A binder to this site has to cover exposed hydrocarbon on the target's helices while also accommodating the polar groups of nearby strands and loops and several positively charged side chains. The target is a DUF2007 domain-containing protein from Bacillales, possibly a single domain of it, and the binder is an antibody Fv. All structures and binding effects described here come from computation, not experiment.

Target sequence: MGCRCMWIKWVTIHESYGLPRIAQECRRYLEMKGIRVRLLSKQTKKAGHVYTLQVPLAQQEQAKVLLRDFKNTLK

Starting design: VH: QVQLVQSGSELKKPGASVRISCKASGYIIEYFAMNWVRQAPGQGLEWMGWIYKSFDVSTYAQAFTGRFVFSLDTSVNTAYLQINSLEAGDTAVYYCAREGYDRQIPFDYWGQGTLVTVSS VL: QSALTQPPSASGSPGQSVTISCTGTSSDVGGYNSVSWYQQHPGSAPKLIIYEVSKRPSGVPDRFSGSKSGNTASLTVSGLQAEDEADYYCSSPLDFIRAVFGGGTKLTVL

Folding the sequences together gives this model.
Amino acid sequence: MGCRCMWIKWVTIHESYGLPRIAQECRRYLEMKGIRVRLLSKQTKKAGHVYTLQVPLAQQEQAKVLLRDFKNTLK
Amino acid sequence: QVQLVQSGSELKKPGASVRISCKASGYIIEYFAMNWVRQAPGQGLEWMGWIYKSFDVSTYAQAFTGRFVFSLDTSVNTAYLQINSLEAGDTAVYYCAREGYDRQIPFDYWGQGTLVTVSS
Amino acid sequence: QSALTQPPSASGSPGQSVTISCTGTSSDVGGYNSVSWYQQHPGSAPKLIIYEVSKRPSGVPDRFSGSKSGNTASLTVSGLQAEDEADYYCSSPLDFIRAVFGGGTKLTVL
Repeated sequence: MGCRCMWIKWVTIHESYGLPRIAQECRRYLEMKGIRVRLLSKQTKKAGHVYTLQVPLAQQEQAKVLLRDFKNTLK
Repeated sequence: QVQLVQSGSELKKPGASVRISCKASGYIIEYFAMNWVRQAPGQGLEWMGWIYKSFDVSTYAQAFTGRFVFSLDTSVNTAYLQINSLEAGDTAVYYCAREGYDRQIPFDYWGQGTLVTVSS
Repeated sequence: QSALTQPPSASGSPGQSVTISCTGTSSDVGGYNSVSWYQQHPGSAPKLIIYEVSKRPSGVPDRFSGSKSGNTASLTVSGLQAEDEADYYCSSPLDFIRAVFGGGTKLTVL
């Protein structure tokens, strides 16, 4: 049995609008702390871009704590 | 179609407070960051900071920590700048300016400005 | 405190070209492709004329152009017209949150 990929259930922990720099920095912050992150973008007609941060379900609670820590660095 | 309309000019004494409103139309204010910019008479533009509801944050430039408070009232699509304990040096025109979307389009729409004059 | 450096004034005759510089550091102008330029006529709010170094919003004439080399961004106004007489400000991110303006340049059309 060689190497194989695991199934990952991705869950959303945050959505933000209009500012890709902050969403990208949030992703980098989480990744530096060992969280696997998927950052999705979607253009909308009225709100500009929506940026969705997703993490594996297994890391959701750790990621939520780190997200709160990241938000505190913006103050 | 995007428009930012600010409250009218204010004449205040030192020590008083003022609240400037910035009513947005043509978009939903909570989906975009709102910047505030000061311009003292005869001087250049000074970034004061911004408020960004998506991350529940207000960021102030160093010179504007303390007496300056940003807020939003999403029910009336309006941003506010409150200046407490007014000083003569606060005499300026204050602008609201939207942070644009599509990344790195800052200050894409501006309010008309609100003159605050502080004199005894 | 650390405004981007612009010349305080610039001038040219109708039909000529004028270039206004905006010098920062490797941490702002040099570190981002997000330099923007604003035109302000007396008594009016600023208006965005250039974003992302060189892009023009709809409705801005193509005689306004922007560029960047190293830590210096430039705004060029070609084919000068009387209505181009205004104050011009550059702006750059300082980091992923904060921004700063240049000190401003008064452009006079002779």

The prefixes H: and L: mark the binder's heavy and light chains, each numbered sequentially. Target residues have no prefix.

In the starting model, CDR-H2 lies across the site, from the strand bearing His14, Ser16 and Tyr17 to the helix bearing Phe70, Lys71 and Leu74. CDR-H1 touches Tyr17 and Ala47, CDR-H3 reaches Leu19, Gly48 and His49, and CDR-L3 meets the helical surface around Ile22 and Leu74.

## Candidate 1: H:F55W

H:F55W, in CDR-H2, is predicted to be beneficial. H:Phe55 sits among His14, Ser16, Ile22, Cys26, Phe70, Lys71 and Leu74. Tryptophan keeps all these neighbours and also reaches Ala23, suggesting that the larger ring fills this mostly nonpolar pocket more completely. Elsewhere, H:Tyr101 gains contact with Ala47, and L:Phe96 forms a backbone hydrogen bond to Arg21. The substitution is carried forward.

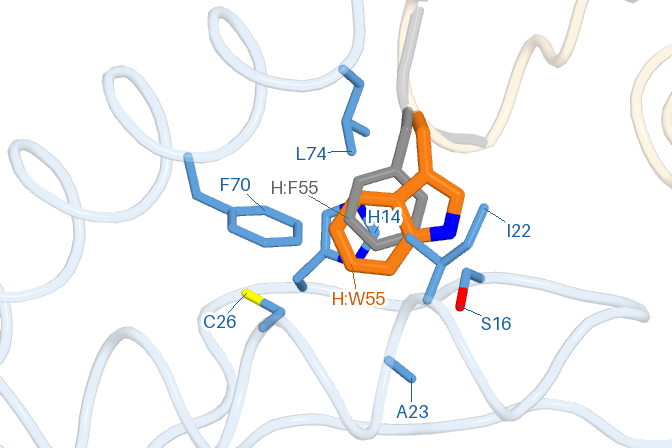
H:F55W among His14, Ile22, Ala23, Phe70 and Leu74, with the old side chain gray, the new one orange and target residues blue. Only one of the repeated predictions is pictured each time, with dashes for its possible hydrogen bonds; the text follows the consensus of the predictions, so the two can differ.

## Candidate 2: H:S54D

With H:S54D in CDR-H2, predicted affinity falls relative to the best design so far. Like serine, aspartate rests against Ser16 and hydrogen-bonds to His14 and the Tyr17 backbone. However, H:Val57 loses Lys75, and L:Phe96 exchanges its hydrogen bond to Arg21 for packing. The unchanged local contacts do not explain the decline, though placing a charge against the strand may carry a desolvation cost.

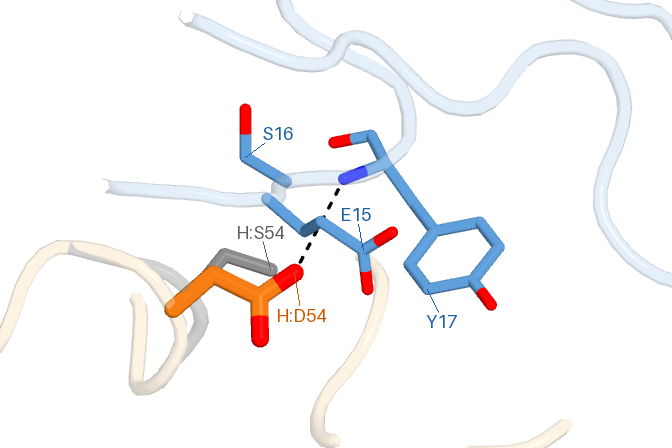
H:S54D beside Glu15, Ser16 and Tyr17.

## Candidate 3: H:D56Y

The CDR-H2 substitution H:D56Y is expected to give a weaker binder. H:Asp56 forms a salt bridge with Lys71, whereas tyrosine only grazes that lysine. A new contact between H:Ile28 and Lys46 apparently cannot make up for the lost charge pair.

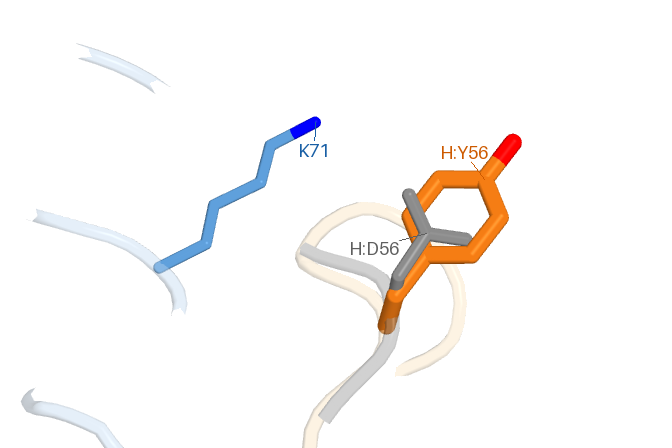
H:D56Y near Lys71.

## Candidate 4: H:D56A

Predicted binding is weaker with H:D56A. Alanine has no persistent contact with the target, so nothing replaces the Lys71 salt bridge locally. H:Tyr52 gains packing against Tyr17 and H:Gln104 a hydrogen bond to Arg21, without offsetting the change. Since a small residue also fares worse, tyrosine's bulk is unlikely to be the common cause.

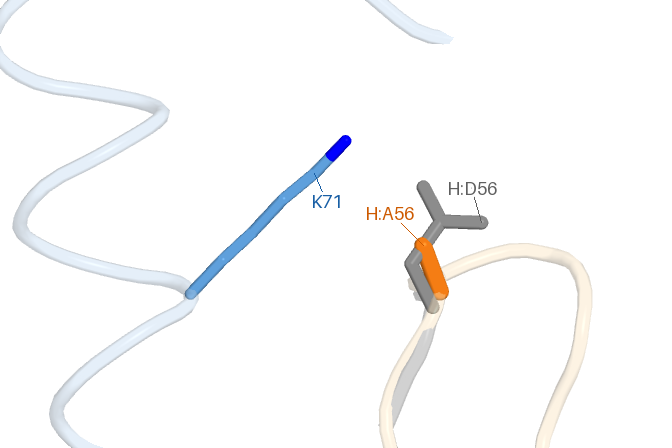
H:D56A near Lys71.

## Candidate 5: H:D56T

H:D56T is predicted to be deleterious. Threonine is polar, but it is short and uncharged, and the salt bridge gives way to a marginal contact with Lys71. The hydrogen bond from H:Gln104 to Arg21 appears here too. A hydroxyl seems a poor replacement for the carboxylate.

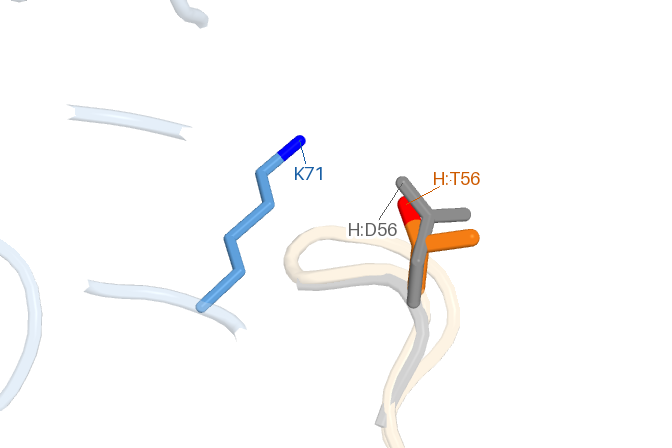
H:D56T near Lys71.

## Candidate 6: L:I97E

Predicted affinity falls sharply with L:I97E in CDR-L3. L:Ile97 packs against Leu74, pairing two aliphatic side chains. The glutamate variant yields no reliable model of the complex, so its contacts are unknown. Plausibly, a carboxylate is costly to strip of water beside a leucine that offers it no polar partner.

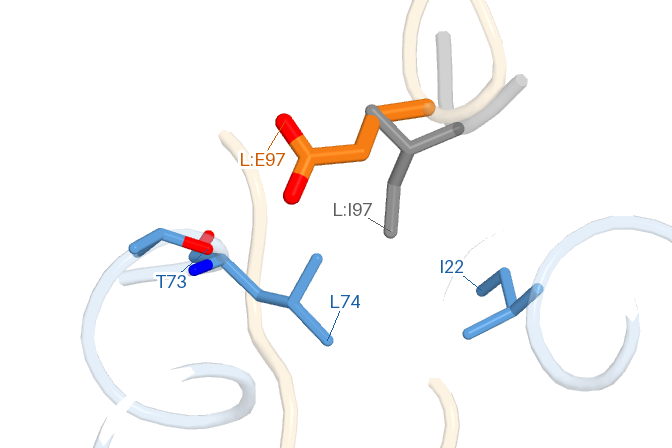
L:I97E with Ile22, Thr73 and Leu74.

## Candidate 7: L:F96N

The design carrying L:F96N, also in CDR-L3, is predicted to bind far worse. L:Phe96 spans two helices, touching Ile22 and Glu25 on one and Phe70 and Leu74 on the other, while making a backbone hydrogen bond to Arg21. With asparagine, the binder cannot be placed confidently. A small polar amide probably cannot cover the nonpolar surface that the ring does.

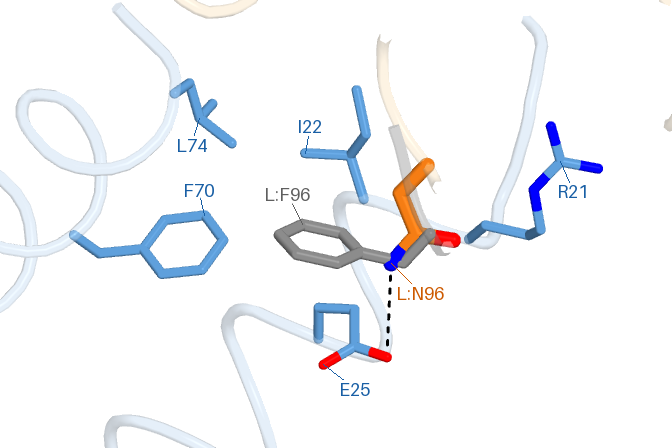
L:F96N with Arg21, Ile22, Glu25, Phe70 and Leu74.

## Candidate 8: H:W55I

H:W55I is predicted to be strongly deleterious. It removes the indole that occupies the pocket between His14, Ile22, Phe70 and Leu74, and no dependable binding arrangement emerges. Isoleucine is hydrophobic too, so the inference is that this pocket also calls for the size and flat shape of an aromatic ring.

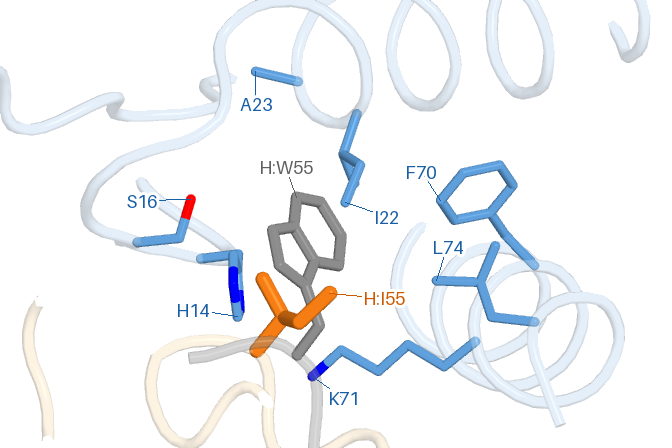
H:W55I among His14, Ser16, Ile22, Ala23, Phe70, Lys71 and Leu74.

## Candidate 9: H:D102Y

H:D102Y, in CDR-H3, is expected to make a weaker binder. In the best design so far, H:Asp102 only brushes Gly48 and His49. Tyrosine packs against His49, and L:Phe96 adds packing against Arg21, so the contacts do not account for the outcome. The aspartate hydrogen-bonds to His49 in the starting model, which hints that a small polar group suits this position.

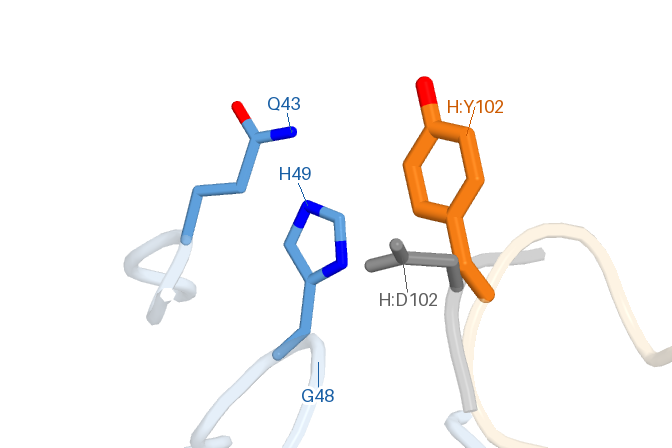
H:D102Y near Gln43, Gly48 and His49.

## Candidate 10: H:D56G

Predicted affinity falls with H:D56G. Glycine has no side chain to pair with Lys71 and makes no lasting target contact. Added loop flexibility might contribute, but the missing salt bridge is the feature shared with the tyrosine, alanine and threonine variants.

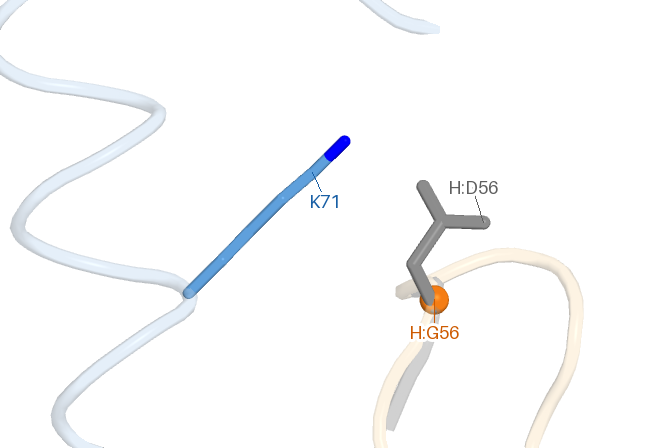
H:D56G near Lys71.

## Candidate 11: H:S58V

The H:S58V variant, altered in CDR-H2, is predicted to bind worse. Serine and valine both make only glancing contact with Lys75. H:Trp55 gains a hydrogen bond to Ser16, while H:Val57 loses its packing against Lys75. The branched side chain may shift the loop, but the contacts leave the cause uncertain.

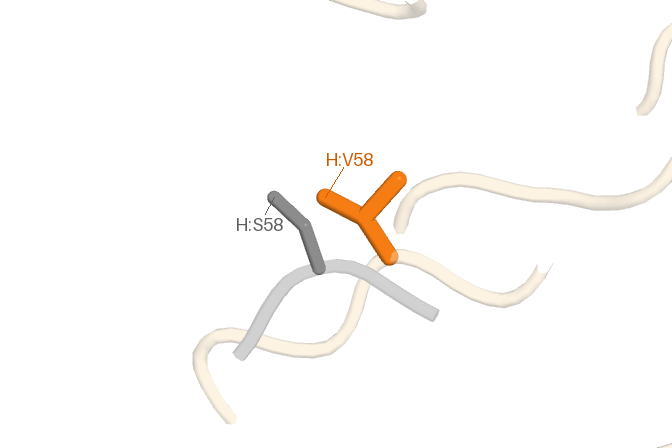
H:S58V, with no target residue close enough to be drawn.

## Candidate 12: H:Y101P

With H:Y101P in CDR-H3, predicted binding is stronger. H:Tyr101 packs against Ala47 and Gly48, whereas proline only skims Gly18 and Gly48, so direct contact does not explain the gain. Proline restricts the backbone and may hold the loop in a shape that suits the target. This candidate, H:F55W/Y101P, becomes the best design so far.

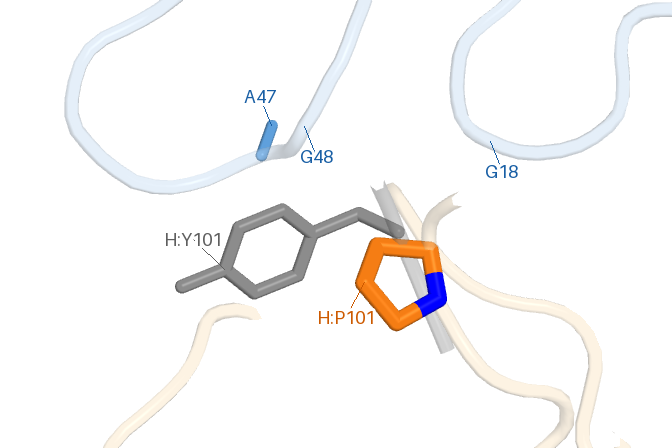
H:Y101P near Gly18, Ala47 and Gly48.

## Candidate 13: H:D56Q

H:D56Q gives weaker predicted binding than the best design so far. Glutamine does reach Lys71, but a neutral hydrogen bond replaces the salt bridge. Together with the other variants here, this suggests that the negative charge matters beyond simple contact with the lysine.

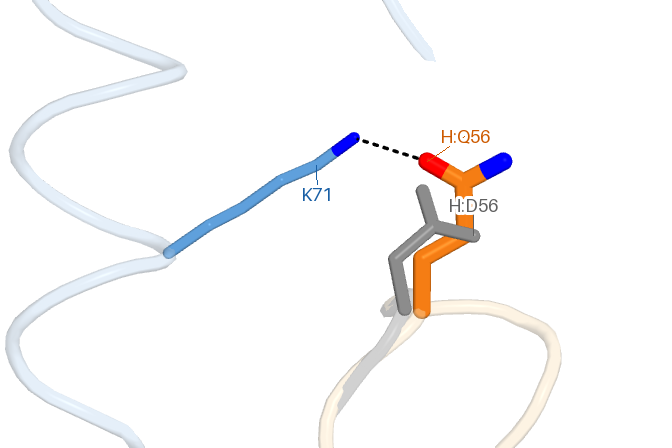
H:D56Q beside Lys71.

## Candidate 14: H:W50E

A much weaker binder is expected from H:W50E in CDR-H2. H:Trp50 lies against Leu19 and Ile22, and with glutamate the modelled complex is too uncertain to interpret. Exchanging a broad ring for a charge probably leaves these aliphatic residues poorly covered, and nearby Arg21 apparently offers no adequate compensation.

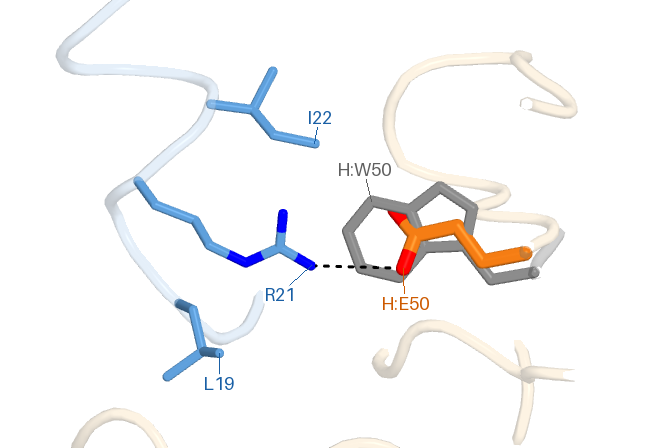
H:W50E with Leu19, Arg21 and Ile22.

## Candidate 15: H:Q104W

Predicted affinity rises with H:Q104W in CDR-H3. H:Gln104 makes little contact with Arg21, whereas tryptophan packs against it. An indole can lie along an arginine's aliphatic stem or form a cation–π interaction with its guanidinium group, and either could explain the gain. The substitution joins H:F55W/Y101P in the best design so far.

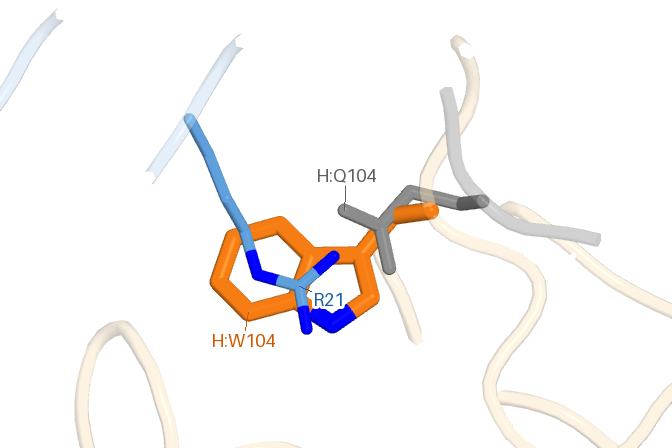
H:Q104W beside Arg21.

## Candidate 16: H:W55I

H:W55I, now on the background containing H:Y101P/Q104W, is predicted to be deleterious, though less severely than in candidate 8. Isoleucine retains His14 and Ile22 but loses Ser16, Ala23, Cys26, Phe70, Lys71 and Leu74. Also lost are the H:Asp56 salt bridge, the H:Val57 contact with Lys75 and a hydrogen bond from H:Tyr52 to the Leu19 backbone. The tryptophan thus appears both to fill the pocket and to position the surrounding loop.

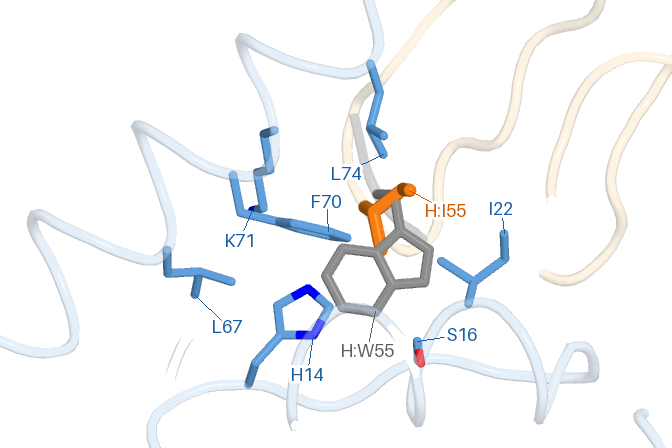
H:W55I among His14, Ser16, Ile22, Leu67, Phe70, Lys71 and Leu74.

## The best design

The best design overall is candidate 15, H:F55W/Y101P/Q104W. It is predicted to bind far better than the starting design, and its modelled interface is moderately confident.

Final design: VH: QVQLVQSGSELKKPGASVRISCKASGYIIEYFAMNWVRQAPGQGLEWMGWIYKSWDVSTYAQAFTGRFVFSLDTSVNTAYLQINSLEAGDTAVYYCAREGPDRWIPFDYWGQGTLVTVSS VL: QSALTQPPSASGSPGQSVTISCTGTSSDVGGYNSVSWYQQHPGSAPKLIIYEVSKRPSGVPDRFSGSKSGNTASLTVSGLQAEDEADYYCSSPLDFIRAVFGGGTKLTVL

Some unchanged residues also engage the target more fully than at the start. H:Glu99 forms a salt bridge with Arg21, and H:Asp102 hydrogen-bonds to Gly18, His49 and Tyr51. These contacts cannot be assigned to any one substitution.

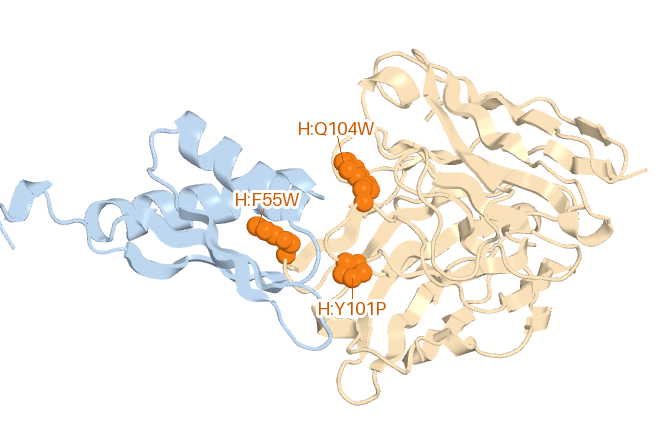
The final complex, with the target pale blue, the binder pale orange and the side chains that differ from the start as orange spheres.

## What the target asks of a binder

The predictions favor an interface built on aromatic and aliphatic side chains. H:55 does best with tryptophan in the pocket lined by His14, Ile22, Ala23, Cys26, Phe70 and Leu74. Around it, H:Trp50 covers Leu19 and Ile22, L:Phe96 spans the two helices, and L:Ile97 meets Leu74. The largest predicted losses come from putting a charged or polar residue at one of those three positions, or from replacing the H:55 ring with isoleucine.

The target's basic residues favor distinct partners. Lys71 pairs best with aspartate at H:56, ahead of every neutral replacement tried, while Arg21 favors tryptophan over glutamine at H:104. Proline is preferred to tyrosine at H:101, possibly for loop shape. Small polar residues are best retained at H:54, H:58 and H:102, where added charge, branching and aromatic bulk, respectively, weaken predicted binding.